The target was an SH3 domain-containing protein from Enterobacteriaceae.

Target sequence: MTSLLRFTARDSHLSQYPDPLSFTRVTSLIIHEKYEGVEEWENWFYCTIPGQTGGWVPGQILARDEGTYRGLALEDYSARELEVKKGDKLVGLKSLNGWMWCERLSDGQSGWVPLSLLHQHTTENL

Starting binder, an 85-residue minibinder: SEEERYRRFLERFQERMRGRYSQHVQMTYQFIVMQFFKKNPGKISDEDLEYLFEALSEILDNNPVQEIAEKMLELLRRMDERLNQ

Backbone model:
């Protein structure tokens, strides 16, 4: 039985991502470029699929070959970010590249939250 | 070198974004500029880079985040047309 991780937001996070990329497992994607910028943001790829604004996808969930533009989604994925305020209580399911997919306890909304904004509680079952 | 000139530009541009935008927004804006550089090898003068930096700075300073990418793409489209005339 997998225990859910409990967090409290230590600061606010505002989403600046109005049209997040979303897809299901086995969706074909076009992979344009790996992030190679000046920040230490590792293993992100800019991807597109028809009918959606492009977005950044963690490399762990892509099956891709060297020298091709094509990738295959290994999992369902949404780039949606969850807006949080300091003190919000959250349950986390999975982390990728410094982000945690969370559900806010107050209203059940879900999305990615930067790990750096989260305080993890050590006793989940109390 | 051209690669070094572009890297210095990208570093300067990243400094304008750091702390102002979320991670994914910063990554997207850099991607847009990098694609413009890749599309125009050998065509972008130092004067063009100065103009680009000032125009991008004005876009960042005067627009809500929801409009910035579109305005950047339009700026770069116009520059691309000029560079290929």
């Amino acid at each position: 039985m997998t225990s859910l991780l409990r967090f409290t937001a230590r600061d606010s996070h505002l989403s600046q991502y109005p049209d997040p990329l979303s897809f299901t497992r086995v969706t074909s994607l076009i992979i344009h470029e790996k992030y190679e910028g000046v920040e230490e943001w590792e293993n992100w790829f800019y991807c597109t699929i028809p009918g959606q604004t492009g977005g950044w996808v963690p490399g762990q969930i892509l099956a891709r070959d060297e020298g091709t533009y094509r990738g295959l989604a290994l999992e369902d994925y949404s780039a949606r970010e969850l807006e949080v305020k300091k003190g919000d209580k959250l349950v986390g399911l999975k982390s990728l590249n410094g982000w945690m997919w969370c559900e806010r306890l107050s209203d059940g909304q879900s999305g990615w939250v930067p790990l750096s904004l989260l305080h993890q509680h050590t006793t989940e079952n109390l | 070198s051209e690669e070094e000139r572009y890297r210095r530009f990208l570093e300067r541009f990243q400094e304008r974004m750091r702390g102002r935008y979320s991670q994914h927004v910063q990554m997207t804006y850099q991607f847009i500029v990098m694609q413009f550089f890749k599309k125009n090898p050998g065509k972008i003068s130092d004067e063009d880079l100065e103009y680009l930096f000032e125009a991008l700075s004005e876009i960042l300073d005067n627009n809500p985040v929801q409009e910035i990418a579109e305005k950047m793409l339009e700026l770069l489209r116009r520059m691309d047309e000029r560079l290929n005339q």

Nothing here was measured: all structures and effects on binding are computed predictions.

## Variant 1: F31M

Binder F31, in helix 2, lay against target H32, E33, Y46 and W56. The F31M variant probably bound the target better than the starting design. Methionine kept these contacts except H32, and binder H24 gained a backbone hydrogen bond to target W56. A flexible side chain may have let the helix settle more snugly than a rigid ring did. This became the best design so far, the parent and benchmark for later variants until one improved on it.

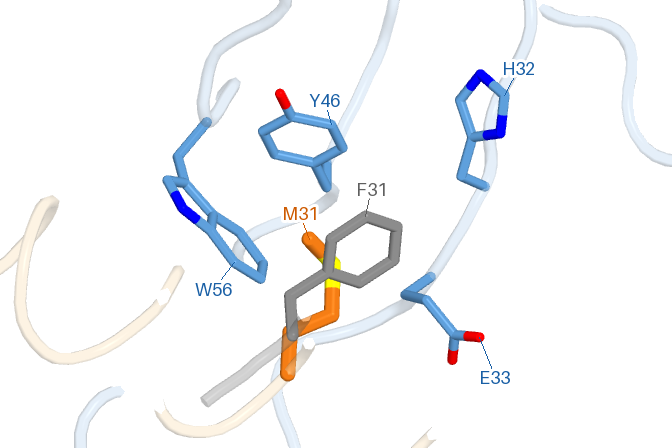
F31M beside target E33, Y46 and W56, with the old side chain gray, the new one orange and target residues blue. Here and below, any dashes link polar atoms that lie close in one sampled model; the description keeps to bonds found in a majority of the models.

## Variant 2: R18L+Y21F+M27N

In the binder's loop, R18 formed a salt bridge with target E39, and Y21 only grazed target Q16. M27, in helix 2, nestled among target Y35, W41, W44 and W56. For predicted binding, R18L+Y21F+M27N was strongly detrimental. No reliable bound structure emerged. Removing a charge pair and putting a short polar amide among aromatic rings were both plausible causes, but could not be separated.

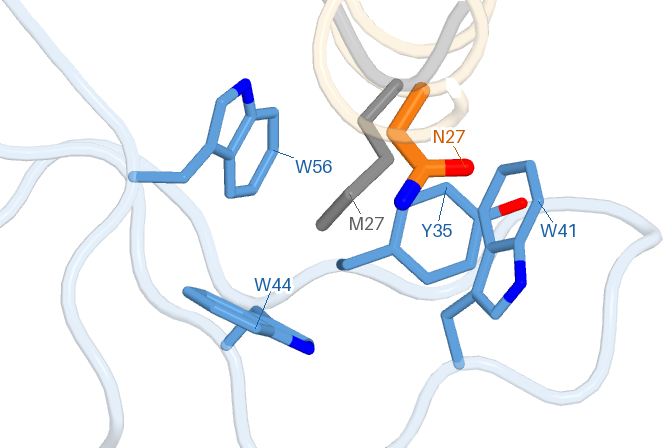
M27N overlaid on the earlier design's pose, with target Y35, W41, W44 and W56.

## Variant 3: S22P

Binder S22, in the loop just before helix 2, made a backbone hydrogen bond to target Q16. For S22P, the computed result was a large loss in binding relative to the best design so far. The binder could not be placed with confidence. Proline lacks an amide hydrogen and restricts the backbone, and either property could have disturbed the link to Q16.

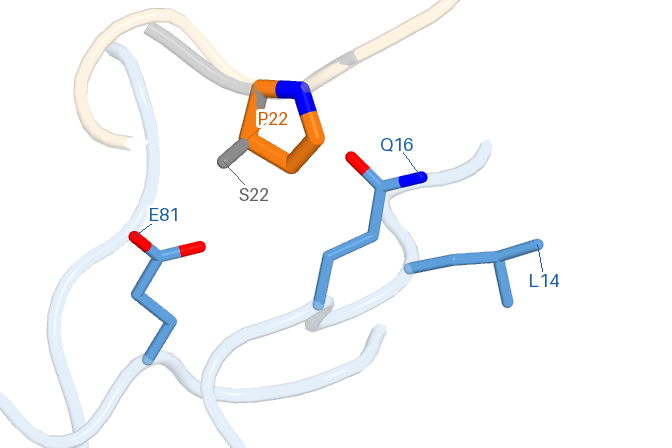
S22P overlaid on the earlier design's pose, near target L14, Q16 and E81.

## Variant 4: M34R

Binder M34, farther along helix 2, rested on target E36. Under M34R, predicted affinity moved downward. The arginine formed a salt bridge with target E33, but binder K38 lost its own bridge to that residue. The mutation apparently traded one charge pair for another while giving up the packing on E36.

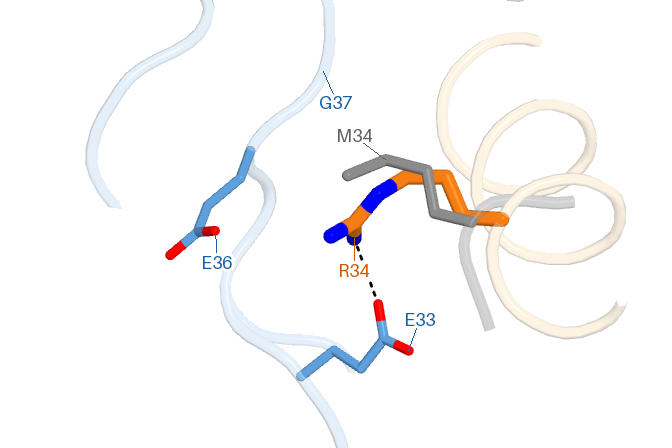
M34R beside target E33, E36 and G37.

## Variant 5: Y21R+S22K+T28V

Binder Y21 brushed target Q16, S22 bonded to it through the backbone, and T28 in helix 2 hydrogen-bonded to target W56. Incorporating Y21R+S22K+T28V was predicted to reduce affinity sharply. The modelled arrangement was too uncertain to read. Valine resembles threonine in shape but lacks its hydroxyl, which may have mattered, although the two long, charged loop residues were equally suspect.

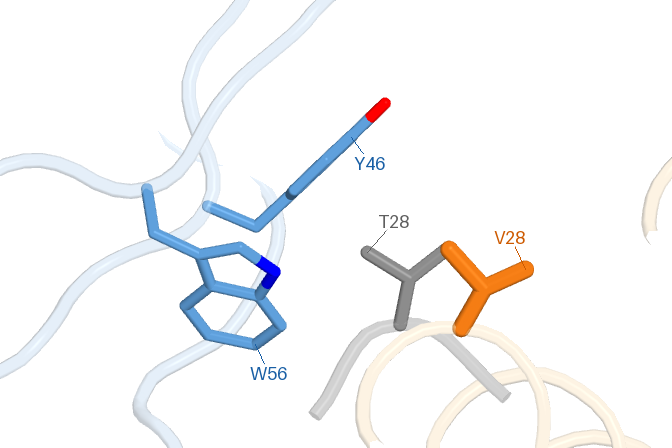
T28V overlaid on the earlier design's pose, with target Y46 and W56.

## Variant 6: Q23F

Binder Q23, at the start of helix 2, lay against target W41 and W99 and hydrogen-bonded to W99. Once Q23F was introduced, the design became a much weaker binder in the prediction. It had no dependable binding position. A ring might seem a natural partner for tryptophans, but phenylalanine is bulkier and cannot replace the amide's hydrogen bond, which probably counted here.

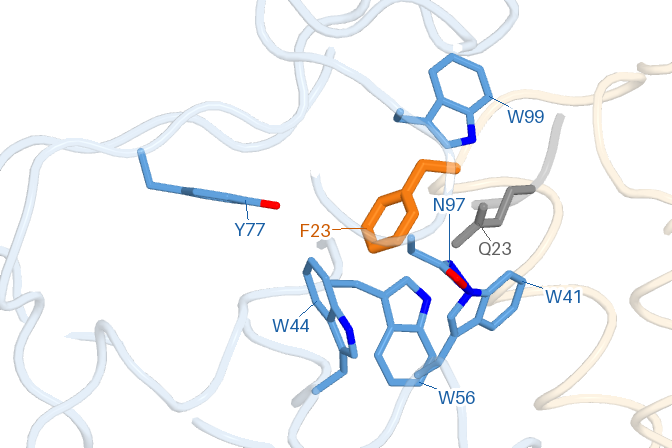
Q23F with target W41, W44, W56 and W99.

## Variant 7: S22T+Y51E+A69E

Binder S22 held its backbone bond to target Q16, while Y51 in helix 3 and A69 in helix 4 had no consistent contact with the target. The S22T+Y51E+A69E variant was predicted to bind better, and it became the best design so far.

T22 kept the backbone bond and added packing against target Q16 and E81. Binder Y21 now packed on Q16 too, and binder Q30 lay against target Y35 and hydrogen-bonded to it. Binder H24, however, lost its hydrogen bond to target E81 and its packing on W99. Threonine's extra methyl group may have improved the loop's fit. Neither new glutamate made steady target contact, but indirect effects remained possible, so the credit belonged to the set.

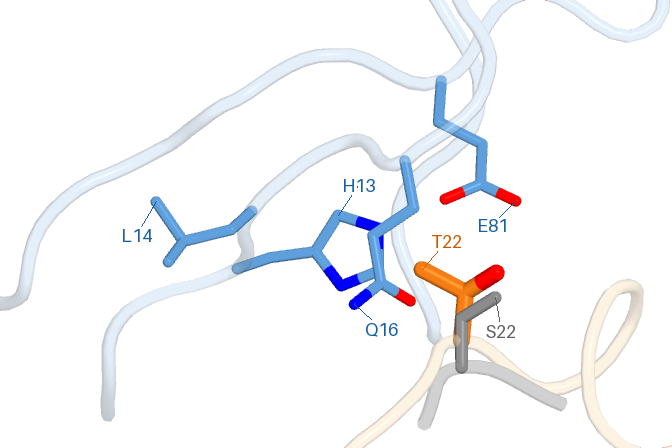
S22T beside target H13, L14, Q16 and E81.

## Variant 8: M27A

Binder M27 reached in among target Y35, W41, W44 and W56. For modelled binding, M27A was highly detrimental. No convincing complex formed in the prediction. Alanine suits a helix well, so the likely problem was the space left among the aromatic rings when the long nonpolar side chain was cut back.

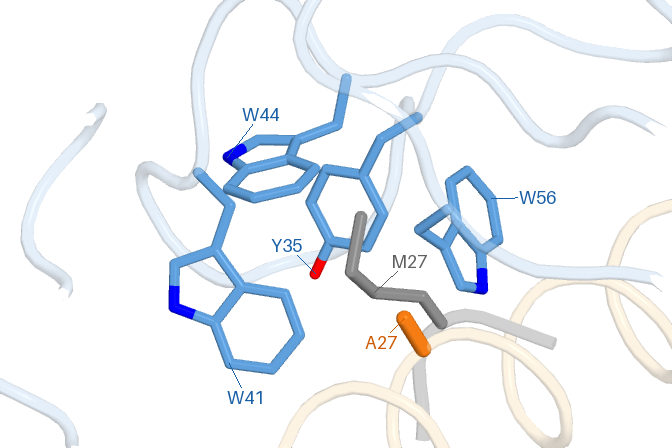
M27A with target Y35, W41, W44 and W56.

## Variant 9: R18I

Binder R18 paired with target E39 from the loop. The predicted result for R18I was a large loss relative to the best design so far. Isoleucine touched target N97 instead. Binder Q14 left target E39 for E40 and W41, binder R7 lost target V38, and binder Y21 gained a backbone hydrogen bond to target W99. The new contacts did not compensate, suggesting that the salt bridge had helped hold helix 1 in place.

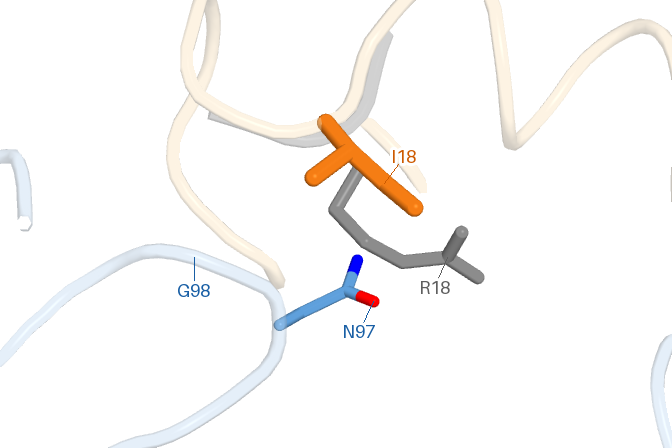
R18I near target N97 and G98, with the old binder overlaid on the new pose.

## Variant 10: R7W+Q26N+M34Y

Binder R7, in helix 1, leaned on target V38. In helix 2, Q26 lay against target W41, and M34 against E36 and G37. Under R7W+Q26N+M34Y, computed affinity fell steeply. The binder's placement was uncertain. The new rings may have crowded the target loop, or the shorter asparagine may have fallen short of W41.

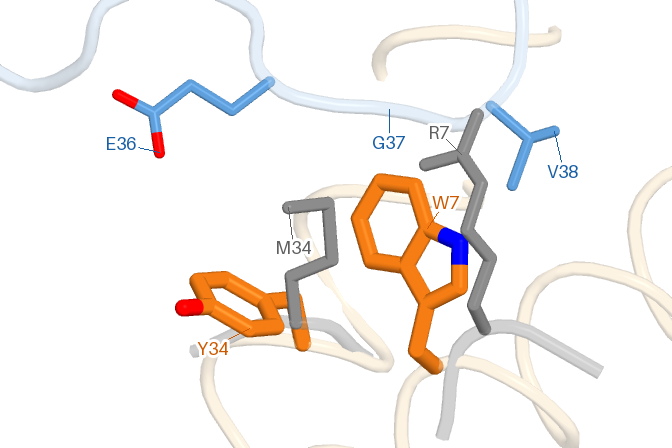
R7W and M34Y beside target E36, G37 and V38.

## Variant 11: Q23R

Binder Q23 combined packing on target W41 and W99 with a hydrogen bond to W99. Incorporating Q23R was expected to reduce affinity greatly. Arginine still touched both tryptophans, but the hydrogen bond disappeared, as did the backbone bond from binder H24 to target W56. Together with Q23F, this suggested that the site needed glutamine's size and bonding pattern. Its amide can accept a hydrogen bond, which arginine's side chain cannot.

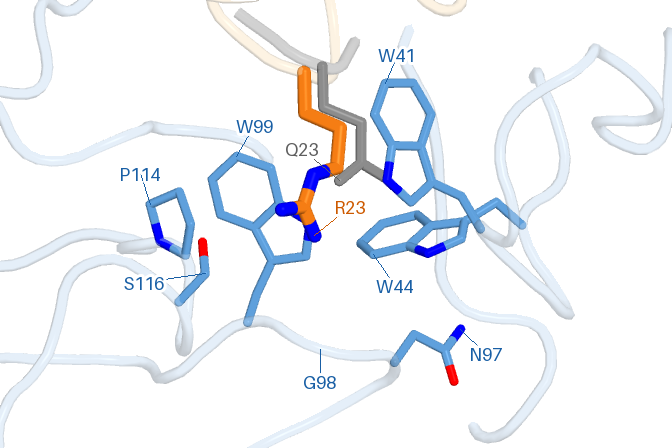
Q23R with target W41, W44, N97 and W99.

## Variant 12: R18Y+M27W+T28W

Binder R18 bridged to target E39, M27 occupied the target's aromatic cluster, and T28 hydrogen-bonded to target W56. Once R18Y+M27W+T28W was introduced, the design became a far weaker predicted binder. No trustworthy pose was found. Adjacent tryptophans may have overfilled the interface, but the loss of the salt bridge could have been enough alone.

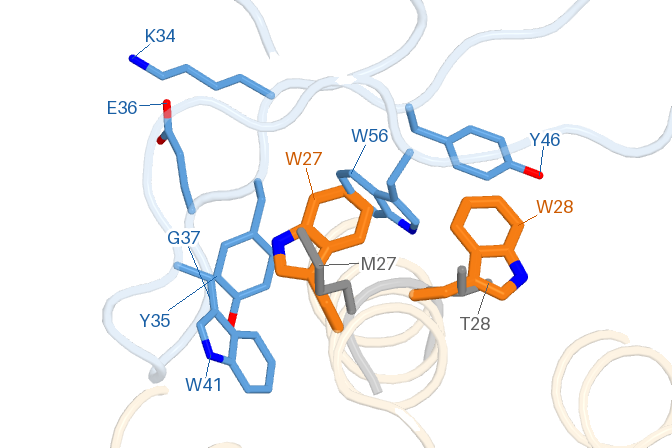
M27W and T28W overlaid on the earlier design's pose, with target Y35, W41, Y46 and W56.

## Variant 13: T22S+Q30W+M31Y

Binder T22 contacted target Q16 and E81. In helix 2, Q30 hydrogen-bonded to target Y35 and the V38 backbone, and M31 lay against target E33, Y46 and W56. The T22S+Q30W+M31Y variant probably bound about as well as the best design so far, and was not carried forward.

W30 spread over target E33, Y35, E36, G37 and W56 without glutamine's hydrogen bonds, Y31 added target H32, and S22 kept only the backbone bond. Binder H24 regained target E81 and W99 but lost its backbone bond to W56. Binder R7 lost target V38, and binder R20 its backbone bond to target Q16. Broader packing may have offset the lost bonds, and this end of the site evidently had room for rings.

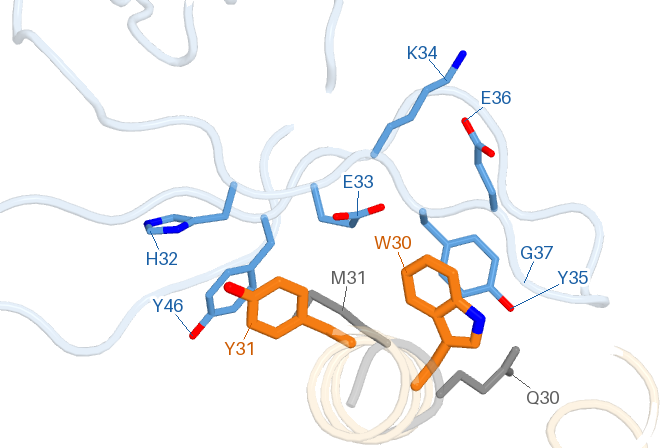
Q30W and M31Y with target H32, E33, Y35, E36, G37 and Y46.

## Variant 14: R7Q+R18H+Q23M

Binder R7 touched target V38, R18 paired with target E39, and Q23 sat against target W41 and W99. R7Q+R18H+Q23M was strongly detrimental to predicted binding. The binder shifted on the target. Q7 hydrogen-bonded to the backbone of target G37 and E39, H18 moved to target D11 and L117, and M23 lay against target W44, W56 and W99, with a backbone bond to E81. These contacts probably could not replace the E39 salt bridge and W99 hydrogen bond, though no single mutation could be blamed.

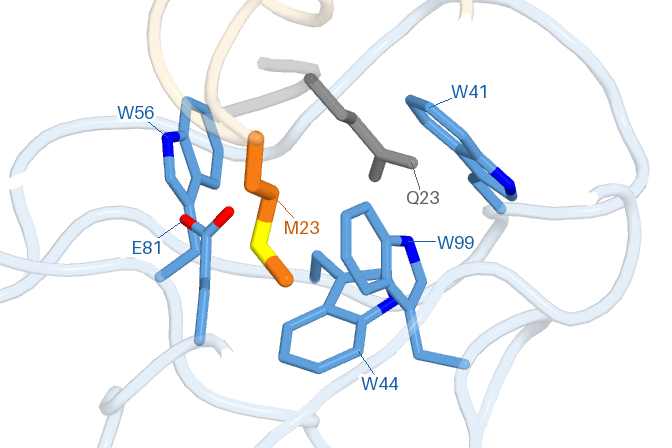
Q23M with target W41, W44, W56, E81 and W99.

## Variant 15: T22Y

Binder T22 fitted against target Q16 and E81, with a backbone bond to Q16. For T22Y, the computed result was a large loss in binding relative to the best design so far. The complex was poorly defined. Serine and threonine had both been accommodated, so tyrosine was probably too large for a place where the two backbones came close.

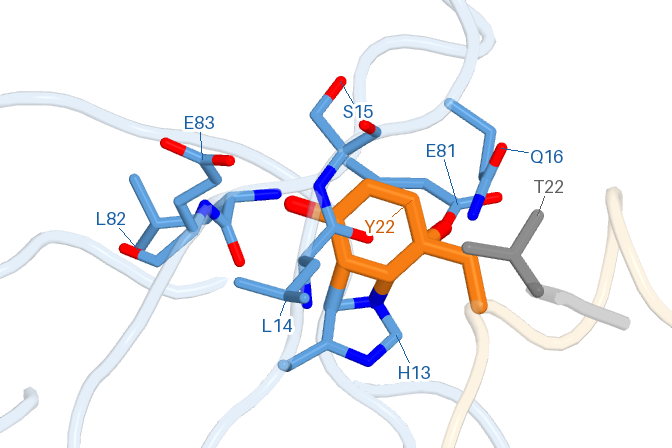
T22Y beside target H13, L14, Q16 and E81.

## Variant 16: Q26F+M27K+T28L

These consecutive helix 2 residues all met target aromatics: Q26 touched W41, M27 sat within the cluster, and T28 hydrogen-bonded to W56. Under Q26F+M27K+T28L, predicted affinity dropped a long way. No bound arrangement could be trusted. Lysine is about as long as methionine, but burying its charge may have been costly. The ring at 26 and the missing hydroxyl at 28 could also have contributed.

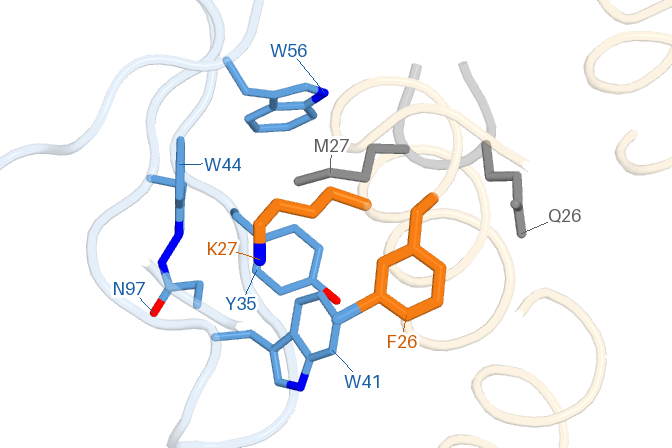
M27K and Q26F with target Y35, W41, W44 and W56.

## Variant 17: R7I+T22M+V25L

Binder R7 rested on target V38, T22 on target Q16 and E81, and V25, in helix 2, on target Y17. Incorporating R7I+T22M+V25L was predicted to reduce affinity severely. The model gave no clear placement. Larger residues at 22 and 25 may have pushed the binder off the target's Q16–Y17 segment, although R7I was not ruled out.

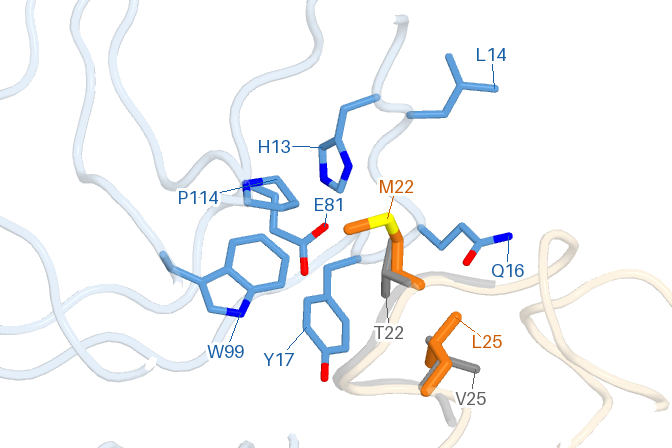
T22M and V25L overlaid on the earlier design's pose, with target Q16, Y17 and E81.

## Variant 18: R18V

Binder R18 supplied the positive partner for target E39. Once R18V was introduced, the design became a much weaker binder by prediction. Valine made no lasting target contact, and binder Q30 lost its hydrogen bond to the backbone of target V38. As with isoleucine, a short nonpolar side chain apparently could not stand in for arginine's reach and charge.

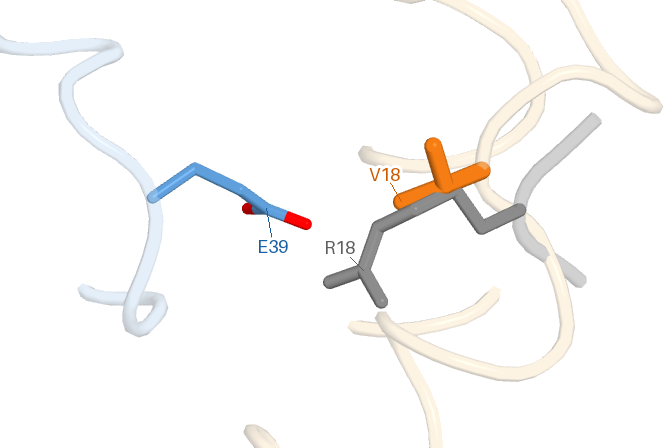
R18V near target E39.

## Variant 19: R7I+Q26M+Q30I

Binder R7 touched target V38, Q26 lay on target W41, and Q30 hydrogen-bonded to target Y35 and the V38 backbone. The R7I+Q26M+Q30I variant probably bound far worse. Its pose was unreliable, leaving no contacts to explain the loss. Q30W had also removed those hydrogen bonds, but isoleucine may have offered too little packing in return, or the other mutations may have been responsible.

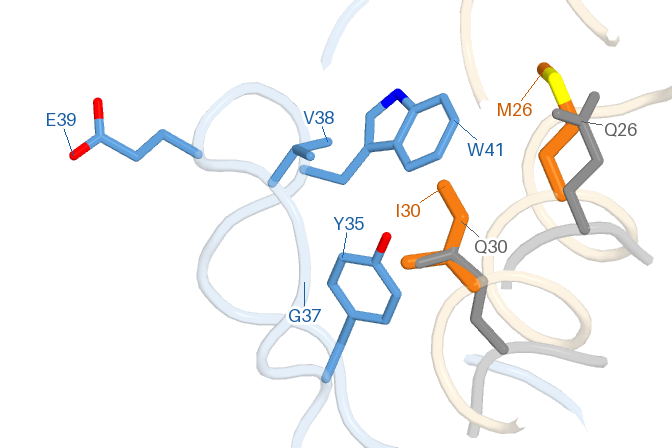
Q30I and Q26M with target Y35, G37, V38, E39 and W41.

## The final design and the target's preferences

The best design overall was variant 7, carrying S22T+F31M+Y51E+A69E. It was predicted to bind far better than the start, with a confidently modelled interface.

Final sequence: SEEERYRRFLERFQERMRGRYTQHVQMTYQMIVMQFFKKNPGKISDEDLEELFEALSEILDNNPVQEIEEKMLELLRRMDERLNQ

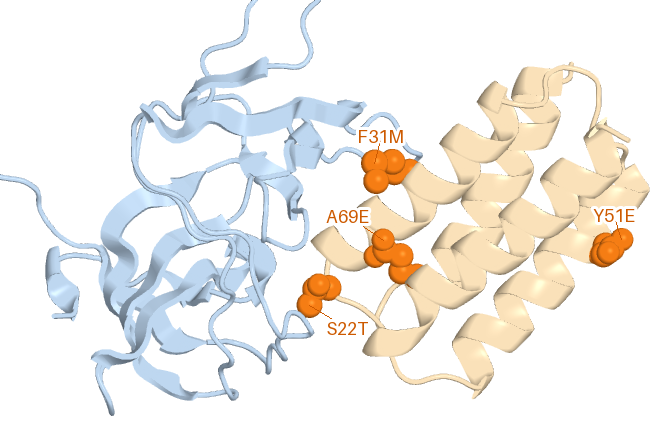
The final complex, with the target pale blue, the binder pale orange and side chains that differ from the start as orange spheres.

The predictions favored a binder that laid helix 2 across the target's aromatic residues. At binder position 27 they favored a long, flexible, nonpolar methionine among target Y35, W41, W44 and W56, and at 23 a glutamine hydrogen-bonded to target W99. Binder H24 and T28 also engaged target W56, though H24 was never mutated and T28 never alone. Methionine was preferred to phenylalanine at 31, while rings at 30 and 31 were tolerated in one combination.

In the binder's loop, the predictions favored arginine at 18, paired with target E39, and a small serine or threonine at 22, allowing the backbone bond to target Q16. They argued against removing the charge at 18, putting proline or a bulky residue at 22, replacing the amide at 23, shrinking the side chain at 27, and placing an arginine at 34 that competed for target E33.